Client: The target is a DUF1934 domain-containing protein from the Terrabacteria group. Its site is a strand edge with neighboring loops and nonpolar side chains.

Target sequence: MKKQIQIHFSLGQINGSSTLFNVDGFVEEHVHFKRIIFVEPSDDNAKTVIDIYDDNRVIINRFGKIHTKMVYILNEETLATLKTDFGYEVSMSNYTHELRIESNLLAITYQTLSDKEQGGHHKLLITWEK

Starting minibinder, 91 residues: MSNEEVAEKIIDRIAPRVPNPKAREKIKERLRDLFPFILKPMGVVLPSDDDDDISFPFGGYRLVVDSKLKLDPKTGEVESLKIRLRLEKIN

How do they meet?

Consultant: The binder's second strand pairs with the backbone of target Gly87, Glu89 and Ser91. Its second helix lies against target Ile66, Tyr88, Val90 and Met92, while its first strand reaches the target loop bearing Leu113 and Asp115. Every structure and binding outcome here is computed, not measured.

Client: What does Lys82→Thr do in the binder?

Consultant: It is predicted to impair binding. Lys82, on the second strand, rests against target Glu89, which threonine hardly reaches. A long, positive side chain probably suits that acidic neighbor better. The starting design remains the incumbent, meaning the best so far.

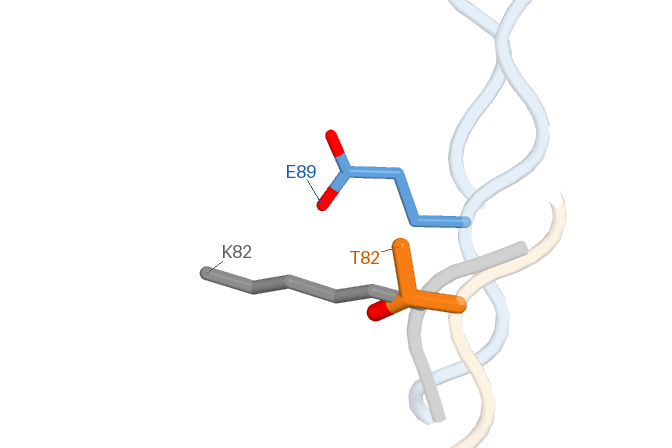
Lys82→Thr beside target Glu89, with the old side chain gray, the new one orange and target residues blue. Each close-up shows one of several predicted models, with close polar atoms joined by dashes; the text follows the consensus of the predictions, so the two can differ.

Client: And Arg30→Leu + Leu81→Ile + Leu85→Val?

Consultant: This mutant scores far below the incumbent. Originally, Arg30 and Leu81 both touch target Tyr88, and Leu85 meets target Val90 and Met92. The mutant cannot be placed reliably, so its contacts are unknown and no single mutation takes the blame.

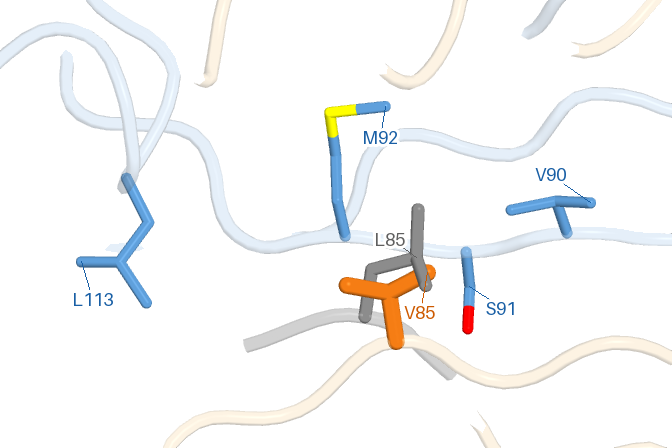
Leu85→Val with target Val90, Ser91, Met92 and Leu113.

Client: What about Phe37→Tyr?

Consultant: Predicted binding is essentially unchanged, and the incumbent stays. Either ring on the second helix leans on target Ile66, and the added hydroxyl gains no evident partner.

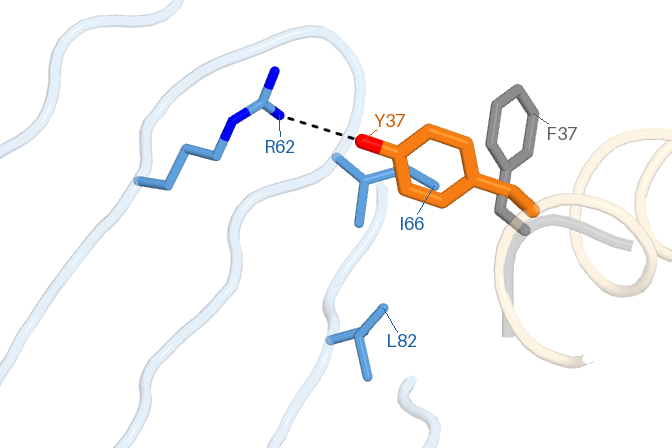
Phe37→Tyr with target Arg62, Ile66 and Leu82.

Client: How does Arg30→Ala + Tyr61→Trp + Leu81→Phe fare?

Consultant: It is far less likely to bind, by the model, and has no dependable pose. Alanine probably cannot reach target Phe86 and Tyr88 as Arg30 does. Tryptophan lacks the hydroxyl of Tyr61, which hydrogen-bonds to target Asp115, and phenylalanine adds bulk to the pairing strand. Any of these could contribute.

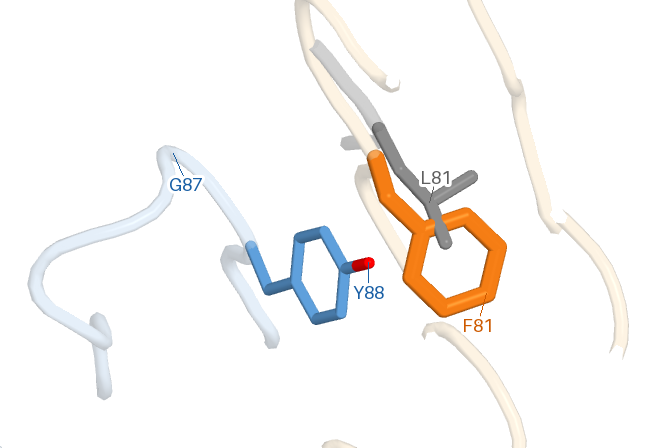
Leu81→Phe near target Gly87 and Tyr88.

Client: And Leu31→Pro + Phe37→Tyr + Ser80→Met?

Consultant: Predicted binding is greatly reduced, with no trustworthy placement. In the incumbent, Leu31 touches target Tyr88 and Ser80 only grazes target Gly87. Since Phe37→Tyr is neutral alone, I suspect proline disrupts the second helix, though the methionine is not cleared.

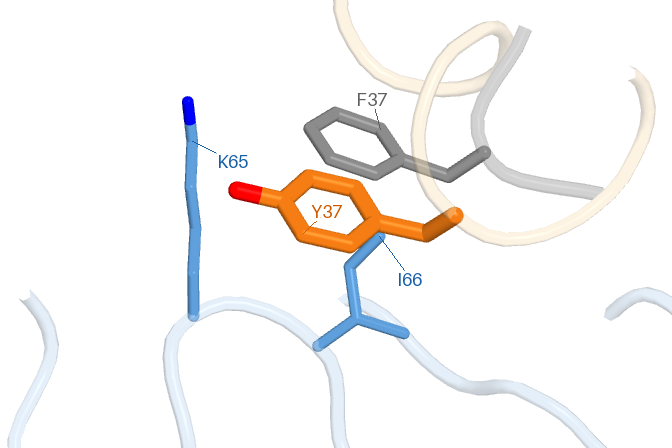
Phe37→Tyr by target Lys65 and Ile66, with the mutant laid onto the earlier design's pose.

Client: What happens with Ile27→Leu + Ile83→Arg + Leu85→Met?

Consultant: The combination is predicted to weaken binding severely. Ile83 and Leu85 normally pair with the target strand and cover its Val90. Arginine would bring a charge into that nonpolar contact, a plausible cause, but there is no convincing pose to inspect.

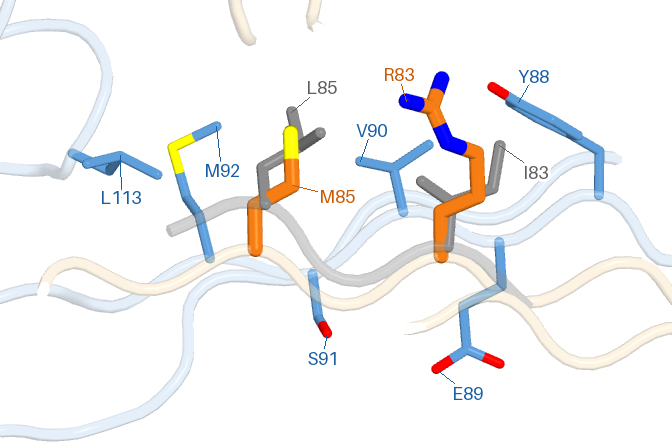
Leu85→Met and Ile83→Arg along target Tyr88 to Met92, with target Leu113.

Client: What about Leu63→Tyr?

Consultant: It scores below the incumbent. This first-strand residue keeps touching target Leu113 and adds a hydrogen bond to its backbone, while binder Gly43 gains one to target His122. However, the binder shifts, Met42 leaves target Leu113, and Tyr61 loses its bond and packing with target Asp115. Fitting the larger ring seems to cost more than it brings.

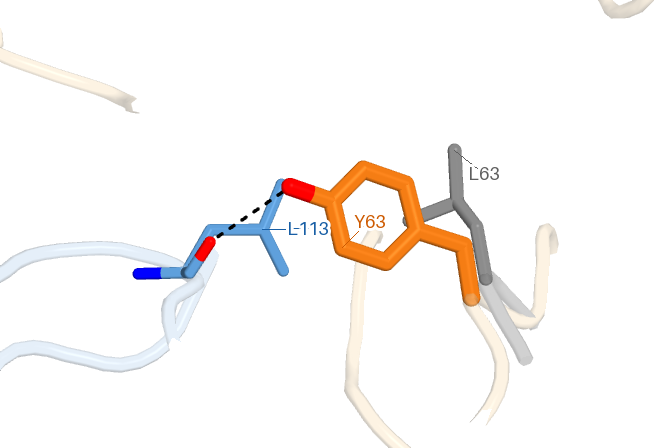
Leu63→Tyr beside target Leu113.

Client: And Pro41→Gln + Leu81→Trp + Arg84→Ser?

Consultant: By the model, this mutant is much less likely to bind. Beforehand, Pro41 and Arg84 merely brush target His122 and Ser91, respectively, whereas Leu81 sits against target Tyr88. Tryptophan might crowd the paired strands, but the mutant's placement is too uncertain to tell.

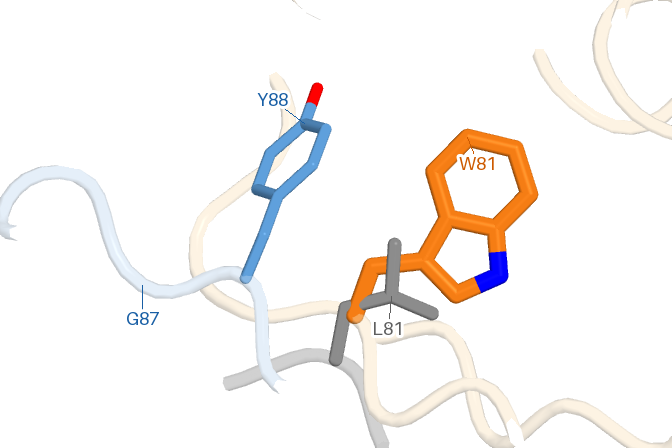
Leu81→Trp near target Gly87 and Tyr88.

Client: How about Pro41→Ile + Tyr61→Leu + Leu81→Phe?

Consultant: Predicted binding is reduced. Ile41 gains packing with target Thr68, Leu82 and Met92, plus a backbone hydrogen bond to target Thr112. Meanwhile, Leu61 gives up target Asp115, and Phe81 loses the backbone bond to target Gly87. Those losses may mask a useful change at position 41, but the effects are not separated.

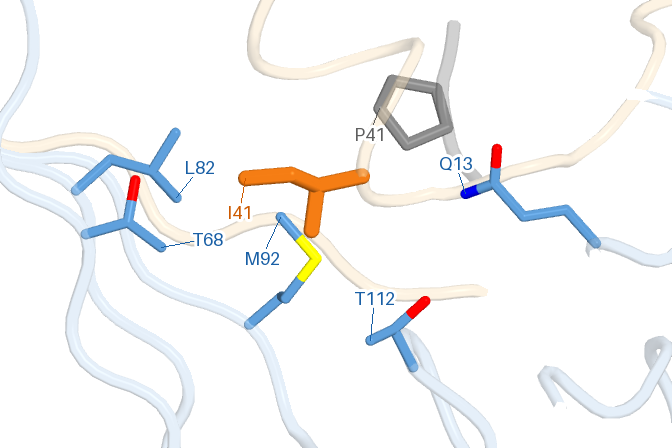
Pro41→Ile among target Gln13, Thr68, Leu82, Met92 and Thr112.

Client: What does Ile83→Gln do?

Consultant: It is predicted to impair binding severely, leaving no reliable pose. Ile83 hydrogen-bonds through its backbone to target Glu89 and Ser91 and covers target Val90. Glutamine has the same backbone groups, so the nonpolar, strand-favoring side chain is probably what matters.

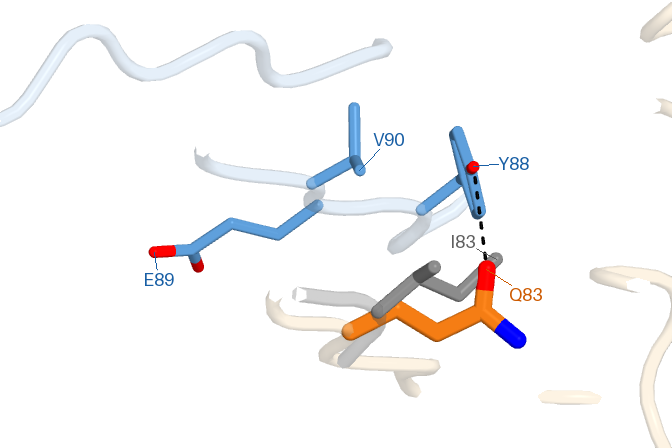
Ile83→Gln opposite target Tyr88, Glu89 and Val90.

Client: And Ile27→Leu + Phe56→Pro + Lys70→Val?

Consultant: This mutant scores above the incumbent and replaces it, so all three mutations carry forward. Leu27 touches target Tyr88 less than isoleucine does, and positions 56 and 70 have no lasting target contact before or after. Elsewhere, binder Met42 trades target Leu113 for Thr112, and binder Arg84 settles against target Ser91. These contacts do not clearly explain the gain; an effect on the binder's own fold is possible.

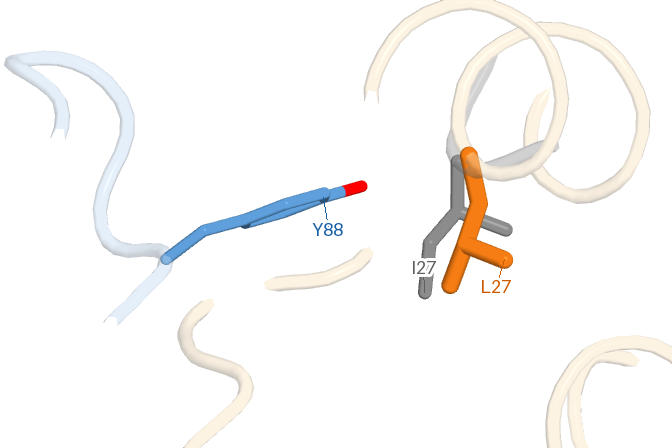
Ile27→Leu beside target Tyr88.

Client: On that background, what about Ile83→Arg?

Consultant: Predicted binding is sharply reduced, and no credible pose emerges. As with glutamine, a polar side chain replaces the isoleucine covering target Val90, which supports the inference that this position needs to be nonpolar.

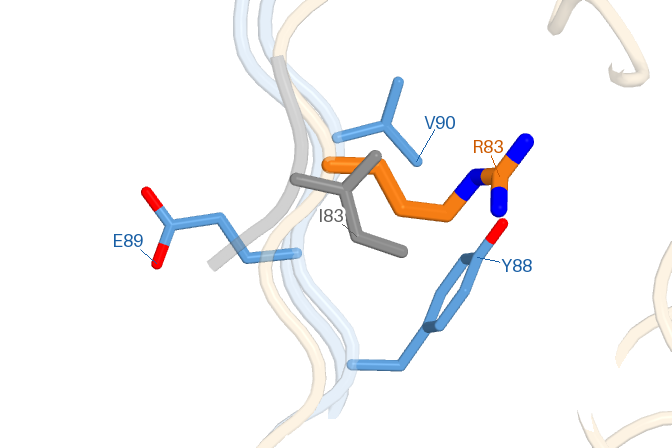
Ile83→Arg opposite target Tyr88, Glu89 and Val90.

Client: How does Leu34→Gln + Tyr61→Phe + Arg84→Leu compare?

Consultant: It scores far below the incumbent. Gln34 retains target Ile66 and Thr84 and adds Phe86, but places an amide among largely nonpolar neighbors. Phe61 keeps its packing without the hydrogen bond to target Asp115, and Leu84 keeps target Ser91 but loses Met92. The binder also moves, breaking the backbone bond from Leu81 to target Gly87. The blame may be shared.

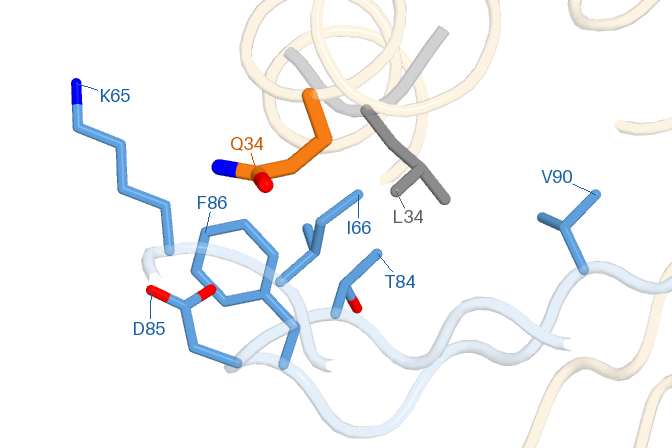
Leu34→Gln with target residues including Ile66, Thr84, Phe86 and Val90.

Client: And Leu85→Val by itself?

Consultant: It is predicted to weaken binding greatly. The backbone bond to target Ser91 survives, but valine touches target Leu113 instead of Val90 and Met92. In the shifted pose, binder Met42 also loses target Met92. Leucine's extra reach appears important, so being nonpolar is not enough here.

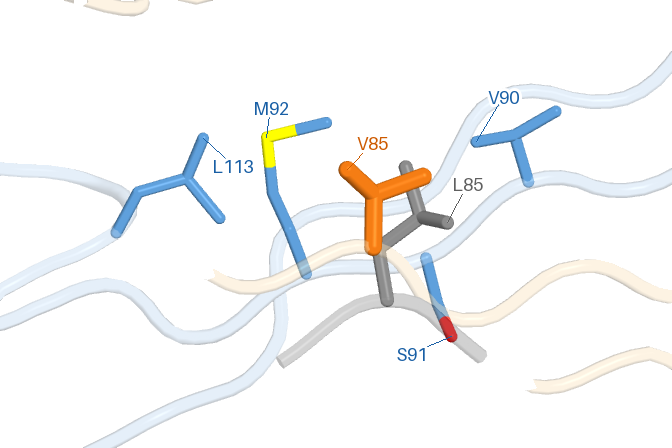
Leu85→Val with target Val90, Ser91, Met92 and Leu113.

Client: What about Met42→Leu?

Consultant: It scores about level with the incumbent and is not kept. Both side chains reach target Leu82 and Met92 from the second helix, with leucine exchanging target Thr112 for Met70 as the pose adjusts. Similar nonpolar bulk seems to serve equally well.

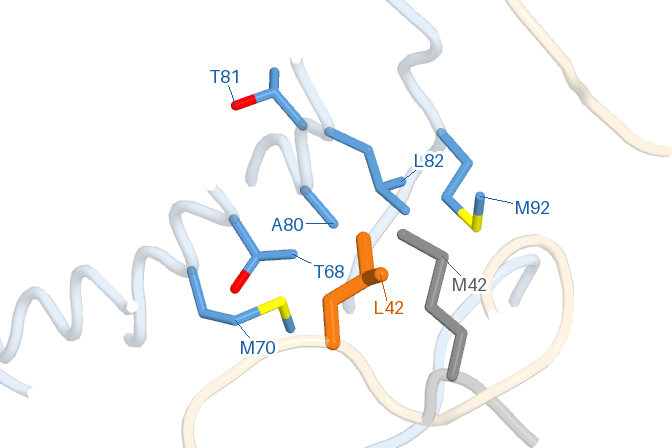
Met42→Leu near target Met70, Leu82 and Met92, with the old binder laid onto the new pose.

Client: And Ala23→Val + Met42→Pro + Arg84→Ser?

Consultant: The model makes this mutant far less likely to bind. Pro42 loses methionine's contacts with target Leu82, Met92 and Thr112, Ser84 scarcely reaches target Ser91, and the binder shifts. Position 23 has no stable target contact either way. Lost packing and a distorted helix are plausible causes, though no mutation is isolated.

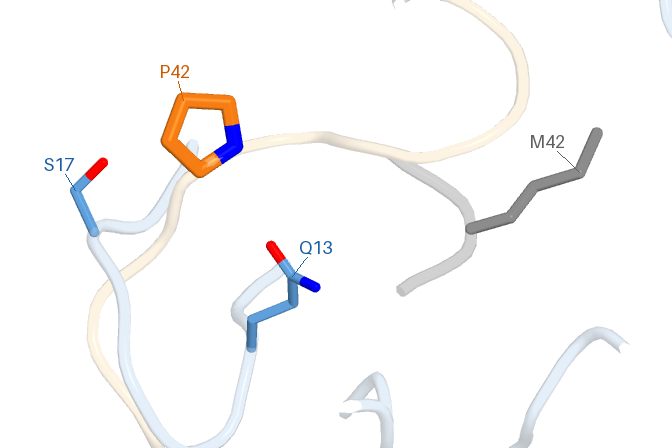
Met42→Pro with target Gln13 and Ser17, the old binder overlaid on the new pose.

Client: What does Pro41→Met do?

Consultant: It is predicted to improve binding, and this mutant becomes the incumbent. Proline has no persistent contact, whereas methionine nestles among target Thr68, Ala80, Thr81, Leu82 and Met92, and its backbone hydrogen-bonds to target Thr112 and His122. Binder Met42 and Leu63 also pick up target Leu113 as binder Val44 releases it. The flexible side chain probably fills unused space, and removing proline frees a backbone NH. Isoleucine reaches part of the same patch, although its combination scores lower.

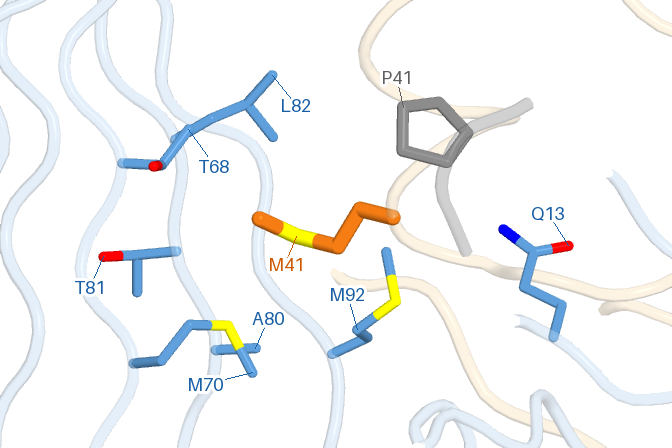
Pro41→Met among target residues including Thr68, Ala80, Thr81, Leu82 and Met92.

Client: And Phe58→Lys?

Consultant: Predicted binding is about the same, so the incumbent stays. This loop phenylalanine only skims target Gln118, and lysine finds no regular partner, so little seems to be at stake.

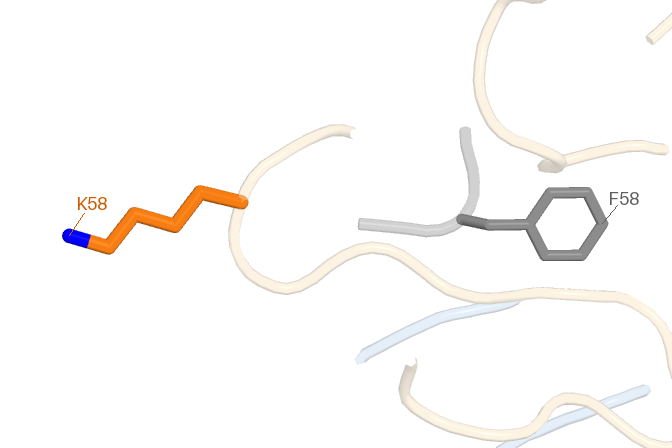
Phe58→Lys, with the old binder laid onto the new pose and no target residue close enough to draw.

Client: Which design is best overall?

Consultant: The one carrying Ile27→Leu + Pro41→Met + Phe56→Pro + Lys70→Val. It scores far above the start, and its interface is predicted with confidence.

Final sequence: MSNEEVAEKIIDRIAPRVPNPKAREKLKERLRDLFPFILKMMGVVLPSDDDDDISPPFGGYRLVVDSKLVLDPKTGEVESLKIRLRLEKIN

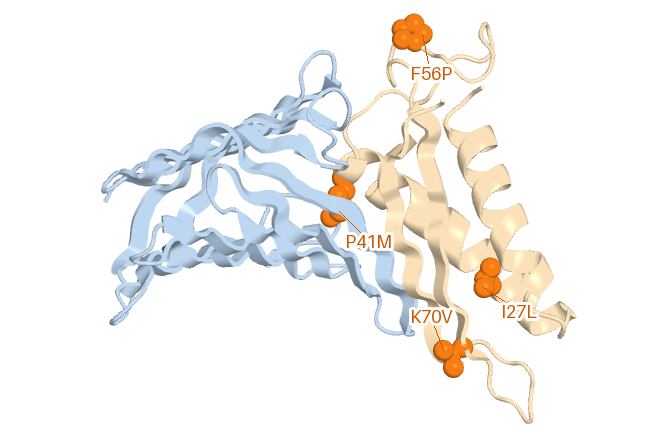
The whole final complex, with the target pale blue, the binder pale orange and side chains that differ from the start as orange spheres.

Client: What does this target want from a binder?

Consultant: The predictions favor a strand whose positions 81, 83 and 85 pair with the target's backbone while covering its Tyr88, Val90 and Met92. Single mutations support nonpolar isoleucine at 83 and leucine's length at 85; the case for Leu81 rests on combinations. Lysine is preferred to threonine at 82.

On the helix, they favor methionine at 41 and methionine or leucine at 42, around target Met92, and an aromatic ring at 37 against target Ile66. Binder Arg30, Leu31 and Leu34 supply further packing, though none is varied alone. At the target's Leu113 and Asp115 loop, leucine suits binder position 63, and the hydrogen bond from Tyr61 appears worth keeping.

They argue against polar residues at 83, a shorter side chain at 85, a bulky ring at 63 and, less certainly, proline at 31 or 42. New contacts are a poor trade when they displace the packing and hydrogen bonds already in place.